# Nanobody design against a bacterial ArsR family regulator

Target, a DNA-binding transcriptional regulator of the ArsR family: MEQKTAIEAFAALAQETRLGVFRLLVQAGPDGLTAGDIAAHIGVPASTLSHHLGILERAGLLRSWRVQRQIYYATDYEGTRRLLAFLMEDCCRGLPELCGTALSDLVACCPKPTVDA

Starting nanobody: EVQLVESGGGVVQPGGSLRLSCAASGSLSSLRVMYWYRQAAGIERELIATIFSSGNAIYVDSVKGRFTISRDNSENTMYLQMNSLRAEDTGLYYCAAAYRTDDDASRYWGQGTLVTVSS

Structure prediction before any mutation:
Amino acid sequence: MEQKTAIEAFAALAQETRLGVFRLLVQAGPDGLTAGDIAAHIGVPASTLSHHLGILERAGLLRSWRVQRQIYYATDYEGTRRLLAFLMEDCCRGLPELCGTALSDLVACCPKPTVDA
Amino acid sequence: EVQLVESGGGVVQPGGSLRLSCAASGSLSSLRVMYWYRQAAGIERELIATIFSSGNAIYVDSVKGRFTISRDNSENTMYLQMNSLRAEDTGLYYCAAAYRTDDDASRYWGQGTLVTVSS
């Protein structure tokens, strides 16, 4: 992932509503939610939400698909994984203890994470 | 069209527990999603929990950690386990559902069951 792409993805997440939407869709899993379901959970107008969904999808953080008349949204796992990998790319070279305790259970960022350091 | 009937509401003391049931007239397998809503006096109906056909559940912050939504496809019933109840949880609780084949604007509603949290 290039730095420009990563900057765009972080900028997409750097807004209260968009971050809330992203985290909600993580909880919803691969079945996703419609814009109406998202609006009801987040508590924002549907017109505002459509703008935010577009920003997140263009940044590669959401995916969408149509079932009949409805559009469903879900997190884009691969896009999200690539962003985290970019952020963690050299993490073990600088702070192995941080990587070993804070992130090893969620993301494999080091070849051999350990707790006995 | 699915018909939904809630039950299990009642009067409970603060800190208490209740389990609500939502019985469906047909198979839950045809439903994409089911919901619990609540309505306190003088307030619009609010969504509090959602469960998908996969069993994944979503909660609003005010009930997260205290309420658990679940479904039993063999009994065609959805449940809401409410623990650590507070006075602000008092209200009329509705279940709702939507089919896999219907557009999202369609909601099928139950009649509601009353929950009162008071000492």

The target site spans helix residues Leu24, Gln27, Ala28, Asp37, Ala40 and His41, strand residues Val67, Gln70 and Tyr72, and loop residues Asp31 to Thr34 and Gln68. Numbering runs sequentially along each chain and follows no antibody scheme.

All structures and outcomes here are computed predictions about the interface, not measurements. Each trial modifies the template, meaning the best design so far. The first template is the starting nanobody, which has no reliably predicted position on the target.

## Trial 1

If the binder changes alanine 105 to valine in CDR3, the complex is predicted to form about as readily. Neither version settles convincingly on the target, so there are no contacts to compare. The template keeps alanine.

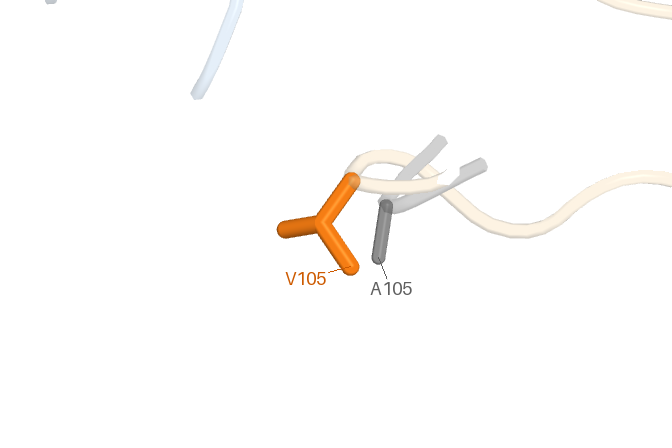
Alanine 105 to valine, with the old side chain gray and the new one orange; target residues, blue in other close-ups, are too distant to appear. Throughout, dashed lines are the polar contacts of just the one model drawn; the text counts only contacts that most of the models share.

## Trial 2

Introduced into the template, alanine 98 to valine in CDR3 produces a large predicted gain in binding. The binder now takes a definite pose, although Val98 only grazes target Tyr72. The branched side chain may help by shaping CDR3 more than by direct contact. This design becomes the template.

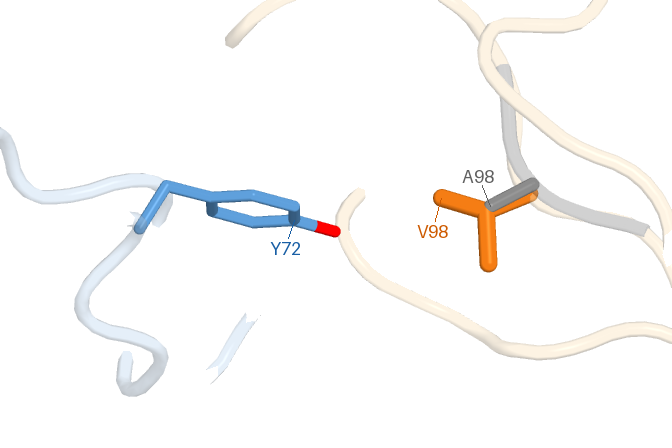
Alanine 98 to valine near target Tyr72, with the old binder superimposed on the new pose.

## Trial 3

Here isoleucine 58 to phenylalanine in CDR2 sharply lowers predicted binding. Ile58 nestles against target Leu24, Gln27 and His41, whereas the variant has no dependable pose. A rigid ring is probably too bulky for this helical patch. Ile58 stays.

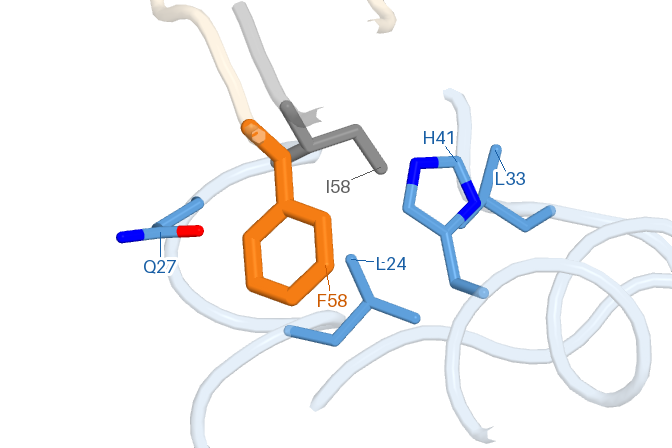
Isoleucine 58 to phenylalanine, with target Leu24, Gln27, Leu33 and His41.

## Trial 4

If the binder changes tyrosine 99 to lysine in CDR3, the complex is expected to form less readily. Neither residue consistently touches the target, but binder Ala105 loses its packing against target Gln68. This suggests that tyrosine supports the loop's shape, and the template retains it.

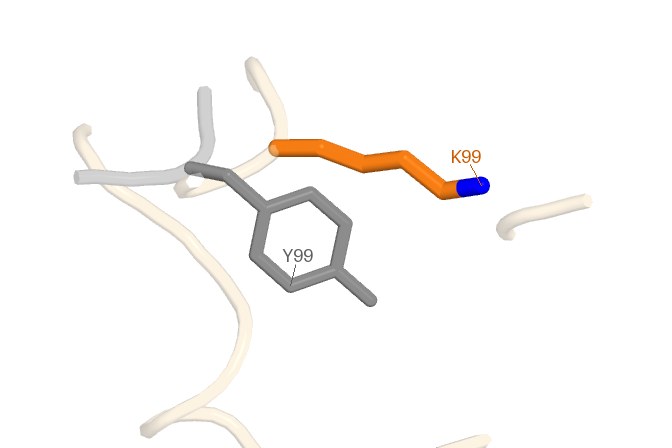
Tyrosine 99 to lysine, with no target residue near enough to show.

## Trial 5

Made in the template, tyrosine 35 to phenylalanine in CDR1 produces a gain in modelled binding. Removing the hydroxyl gives up a hydrogen bond to target Asp37, but the ring still rests there. Binder Leu47 now also meets Asp37, and the backbone of binder Ser53 hydrogen-bonds to target Asp31, which loses its salt bridge with binder Arg100. A small reseating may outweigh the lost polar contacts. Phe35 is carried forward.

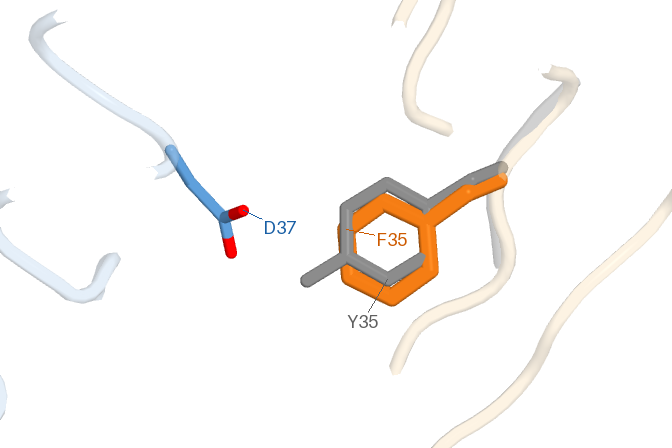
Tyrosine 35 to phenylalanine beside target Asp37.

## Trial 6

Here arginine 100 to alanine in CDR3 keeps predicted binding steady. Arg100 now only brushes target Asp31, and alanine makes no lasting contact. Binder Arg32 gains a hydrogen bond to the Asp31 backbone, while binder Leu47 leaves target Asp37. Arg100 seems dispensable, but the template is unchanged.

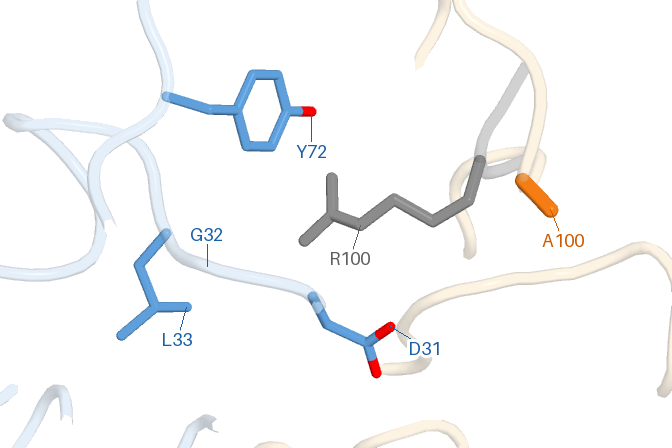
Arginine 100 to alanine, with target Asp31, Gly32, Leu33 and Tyr72.

## Trial 7

If the binder changes alanine 105 to leucine, the complex is predicted to form far less readily. Ala105 fits against target Val67, Gln68 and Gln70, with a backbone hydrogen bond to Gln68. With leucine, no reliable pose remains, probably because the spot is too tight. Valine's neutrality in trial 1 says little, since there was no pose to disrupt. Ala105 stays.

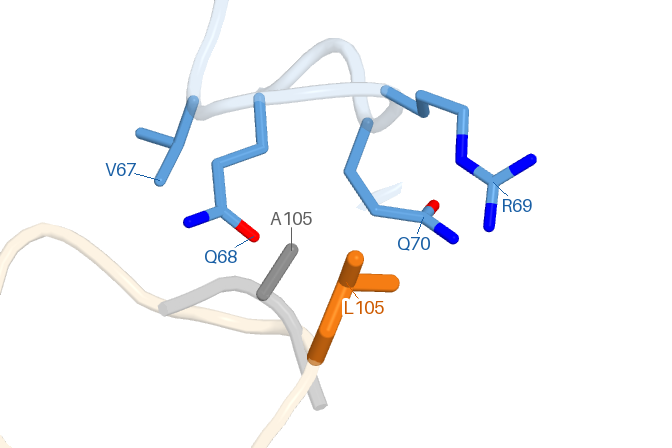
Alanine 105 to leucine, with target Val67, Gln68, Arg69 and Gln70.

## Trial 8

Introduced together into CDR2, phenylalanine 52 to asparagine and tyrosine 59 to threonine produce a large loss in predicted binding. Phe52 covers target Gln27, Ala28 and Leu33, while Tyr59 just reaches target His41. The variant cannot be placed with confidence. Losing the Phe52 ring is a plausible cause, but the effects cannot be separated. Neither replacement is kept.

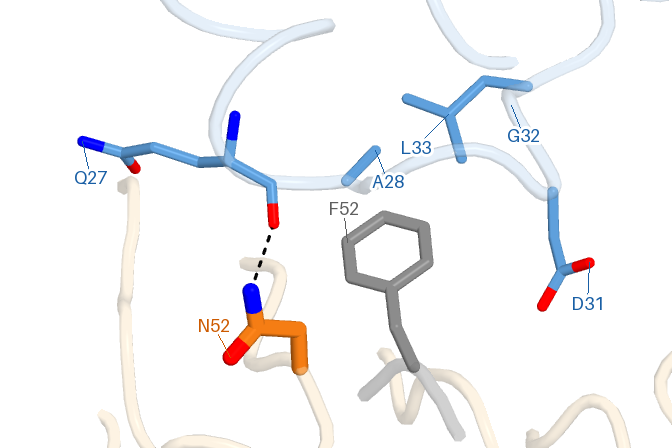
Phenylalanine 52 to asparagine, with target Gln27, Ala28, Asp31, Gly32 and Leu33.

## Trial 9

Here valine 33 to threonine in CDR1, with arginine 100 to alanine, raises predicted binding. Both original residues only skim target Asp31. Threonine, similar in shape to valine, adds a hydroxyl suited to a carboxylate and hydrogen-bonds to Asp31. Ala100 makes no stable contact and is neutral alone on this template (trial 6), so Thr33 probably supplies the gain. Both enter the template.

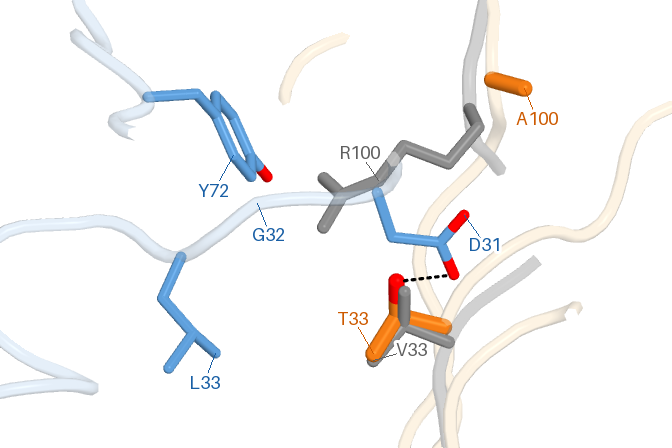
Valine 33 to threonine and arginine 100 to alanine, with target Asp31, Gly32, Leu33 and Tyr72.

## Trial 10

If the binder changes alanine 57 to glycine in CDR2, the complex is expected to form about as readily. Only a marginal contact with target Gln27 disappears, so the methyl group seems to contribute little. The template keeps Ala57.

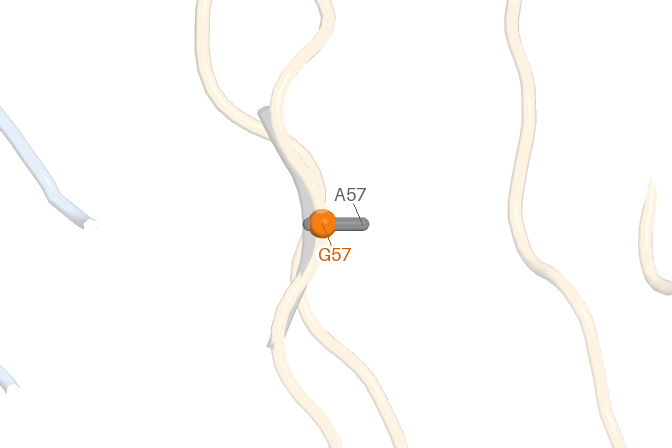
Alanine 57 to glycine, with no target residue close enough to appear.

## Trial 11

Introduced into the template, serine 53 to lysine in CDR2 and arginine 107 to lysine in CDR3 produce a loss in computed binding. Ser53 hydrogen-bonds to target Asp31 through backbone and side chain, whereas Lys53 hardly reaches it despite its complementary charge. Binder Phe52 also loses packing against target Gln27 and Asp31. Lys107 preserves the salt bridge to target Asp37, making position 53 the likelier cause, though it is not tested alone. Both replacements are dropped.

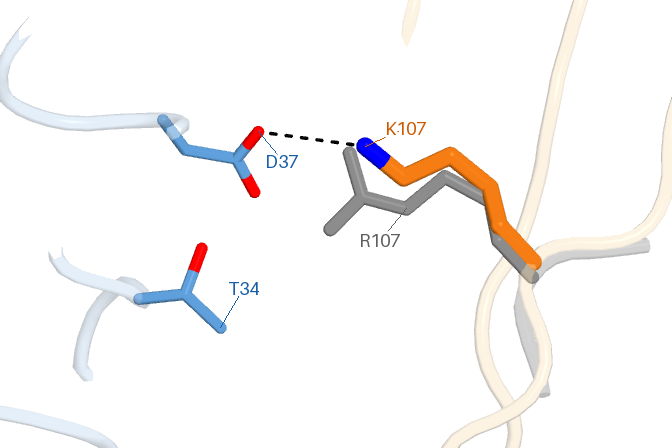
Arginine 107 to lysine, with target Thr34 and Asp37.

## Trial 12

Here valine 98 to phenylalanine greatly lowers predicted binding. The ring lies against target Tyr72, which valine only grazes, and binder Arg32 trades packing for a salt bridge with target Asp31. However, binder Ala105 loses its backbone hydrogen bond to target Gln68 and its contact with Gln70. Valine may be large enough to support CDR3 where alanine is not, while phenylalanine displaces the loop. Val98 stays.

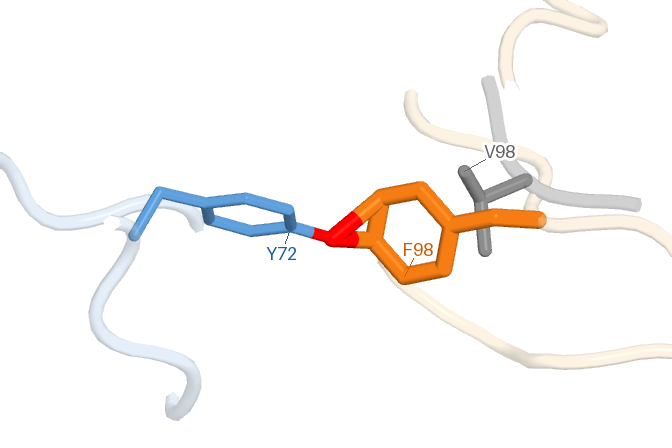
Valine 98 to phenylalanine beside target Tyr72.

## Trial 13

If the binder changes asparagine 56 to tyrosine in CDR2, the complex is predicted to form much less readily. Asn56 hydrogen-bonds to the backbone of target Gln27, while tyrosine bonds to and leans on Gln27 without that backbone link. Binder Ala105 loses its hydrogen bond and packing with target Gln68, suggesting that the longer residue tilts the binder. Asn56 remains.

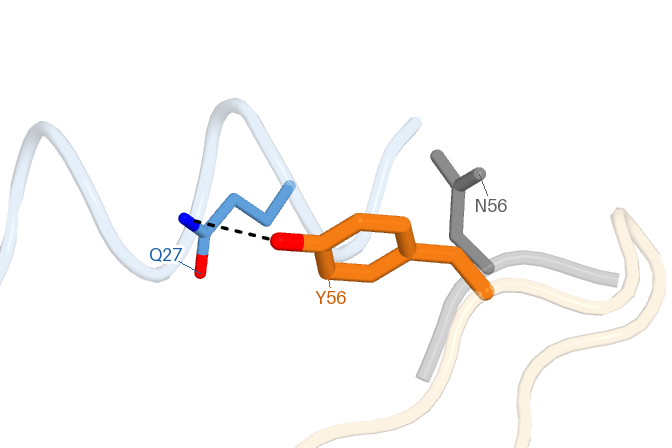
Asparagine 56 to tyrosine beside target Gln27.

## Trial 14

Made in the template, threonine 50 to phenylalanine in CDR2 produces a large loss in modelled binding. A hydrogen bond to target His41 gives way to packing against target Leu33 and His41. In the binder framework, Leu47 comes off target Ala40 and His41, and Val60 also leaves His41. The ring probably props the framework away from the helix. Thr50 is retained.

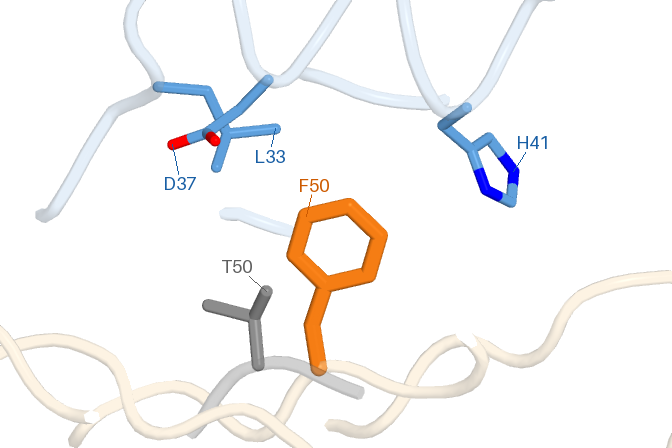
Threonine 50 to phenylalanine, with target Leu33, Asp37 and His41.

## Trial 15

Here phenylalanine 52 to threonine, with alanine 57 to valine, steeply lowers predicted binding. Thr52 touches and hydrogen-bonds to target Asp31 but gives up target Gln27, Ala28 and Leu33. Val57, like alanine, only brushes Gln27. Binder Asn56 loses its bond to the Gln27 backbone, and binder Ala105 its packing against target Val67 and Gln68. As in trial 8, loss of the ring is suspected but not isolated. The template is unchanged.

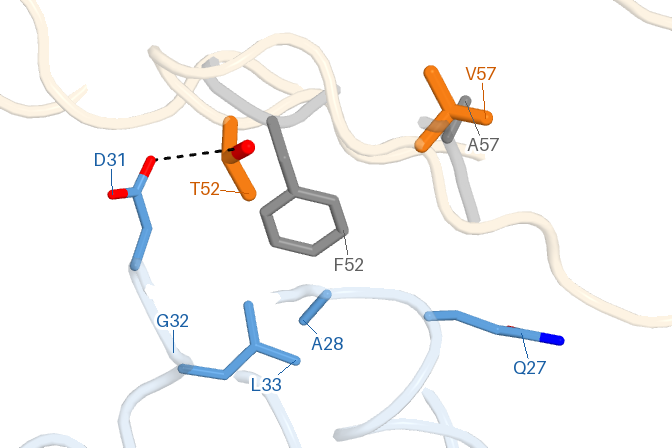
Phenylalanine 52 to threonine and alanine 57 to valine, with target Gln27, Ala28, Asp31, Gly32 and Leu33.

## Trial 16

If the binder changes aspartate 102 to tryptophan in CDR3, the complex is expected to form about as readily. Aspartate lightly touches target Val67 and Gln68, whereas tryptophan spreads over target Asp31, Trp65, Val67 and Tyr72. The contacts do not explain why this brings no gain. Asp102 stays.

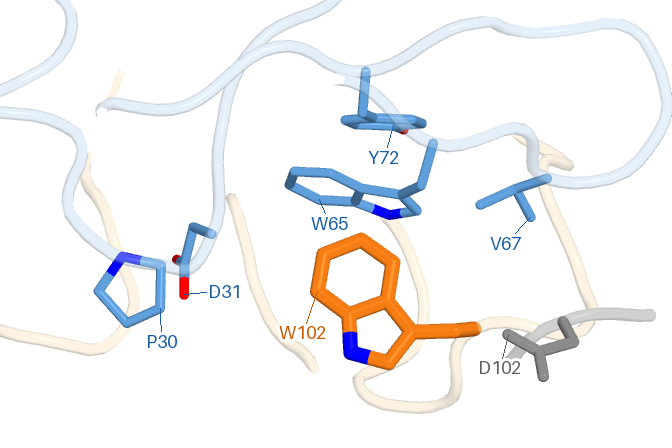
Aspartate 102 to tryptophan, with target Pro30, Asp31, Trp65, Val67 and Tyr72.

## Trial 17

Introduced into the template, arginine 32 to asparagine in CDR1 produces a large predicted loss in binding. Both residues sit against target Asp31, but only arginine complements its charge. Binder Asp103 and Ala105 lose their backbone hydrogen bonds to target Gln68, and Ala105 leaves target Gln70, so arginine may also help position CDR3. Arg32 is kept.

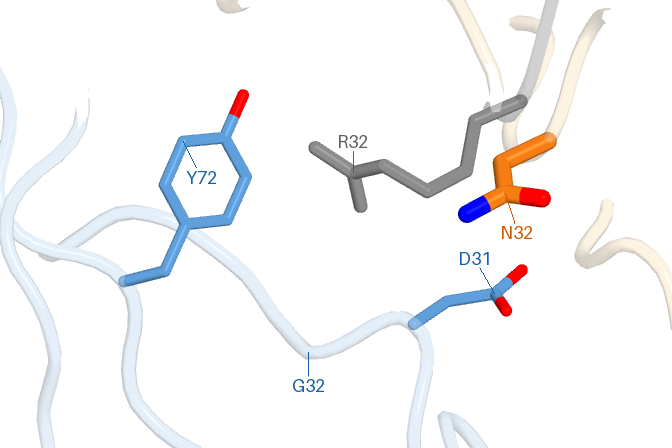
Arginine 32 to asparagine, with target Asp31, Gly32 and Tyr72.

## The final design

The best design comes from trial 9 and differs from the start by Thr33, Phe35, Val98 and Ala100. It has a confidently modelled interface and is predicted to bind far better than the starting nanobody.

Final sequence: EVQLVESGGGVVQPGGSLRLSCAASGSLSSLRTMFWYRQAAGIERELIATIFSSGNAIYVDSVKGRFTISRDNSENTMYLQMNSLRAEDTGLYYCAAVYATDDDASRYWGQGTLVTVSS

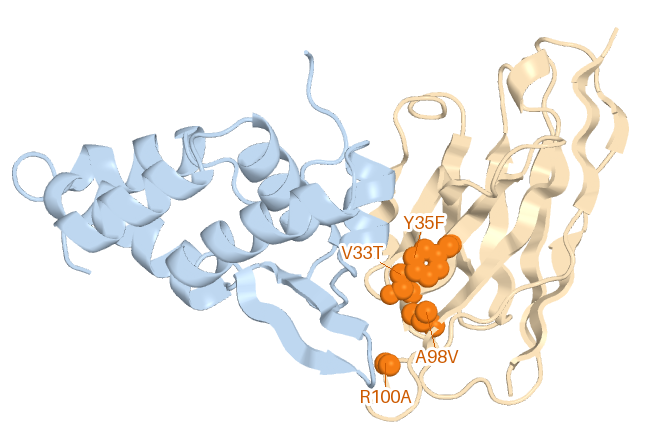
The final complex, with the target pale blue, the binder pale orange and side chains that differ from the start as orange spheres.

## What this target wants from a binder

Along the target's helices, the predictions favor a closely fitted CDR2: an aromatic Phe52 over target Gln27, Ala28 and nearby Leu33, an aliphatic Ile58, and compact hydrogen-bonding residues at Thr50 and Asn56. Binder Leu47 and Val60 add nonpolar packing around target His41.

Around target Asp31, they favor small hydroxyl side chains at binder positions 33 and 53, with arginine at 32. Target Asp37 pairs with a positive residue at binder position 107, and phenylalanine is preferred over tyrosine at 35.

In CDR3, they favor a medium-sized Val98, an aromatic Tyr99 and a small Ala105, with the backbones of binder Asp103 and Ala105 bonded to target Gln68. Binder positions 57, 100 and 102 tolerate the single replacements tried.

The predictions argue against added bulk at binder positions 50, 56, 58 and 105, and against a ring at 98. Extra local contact tends not to pay when it costs the contacts of CDR3 or the framework elsewhere.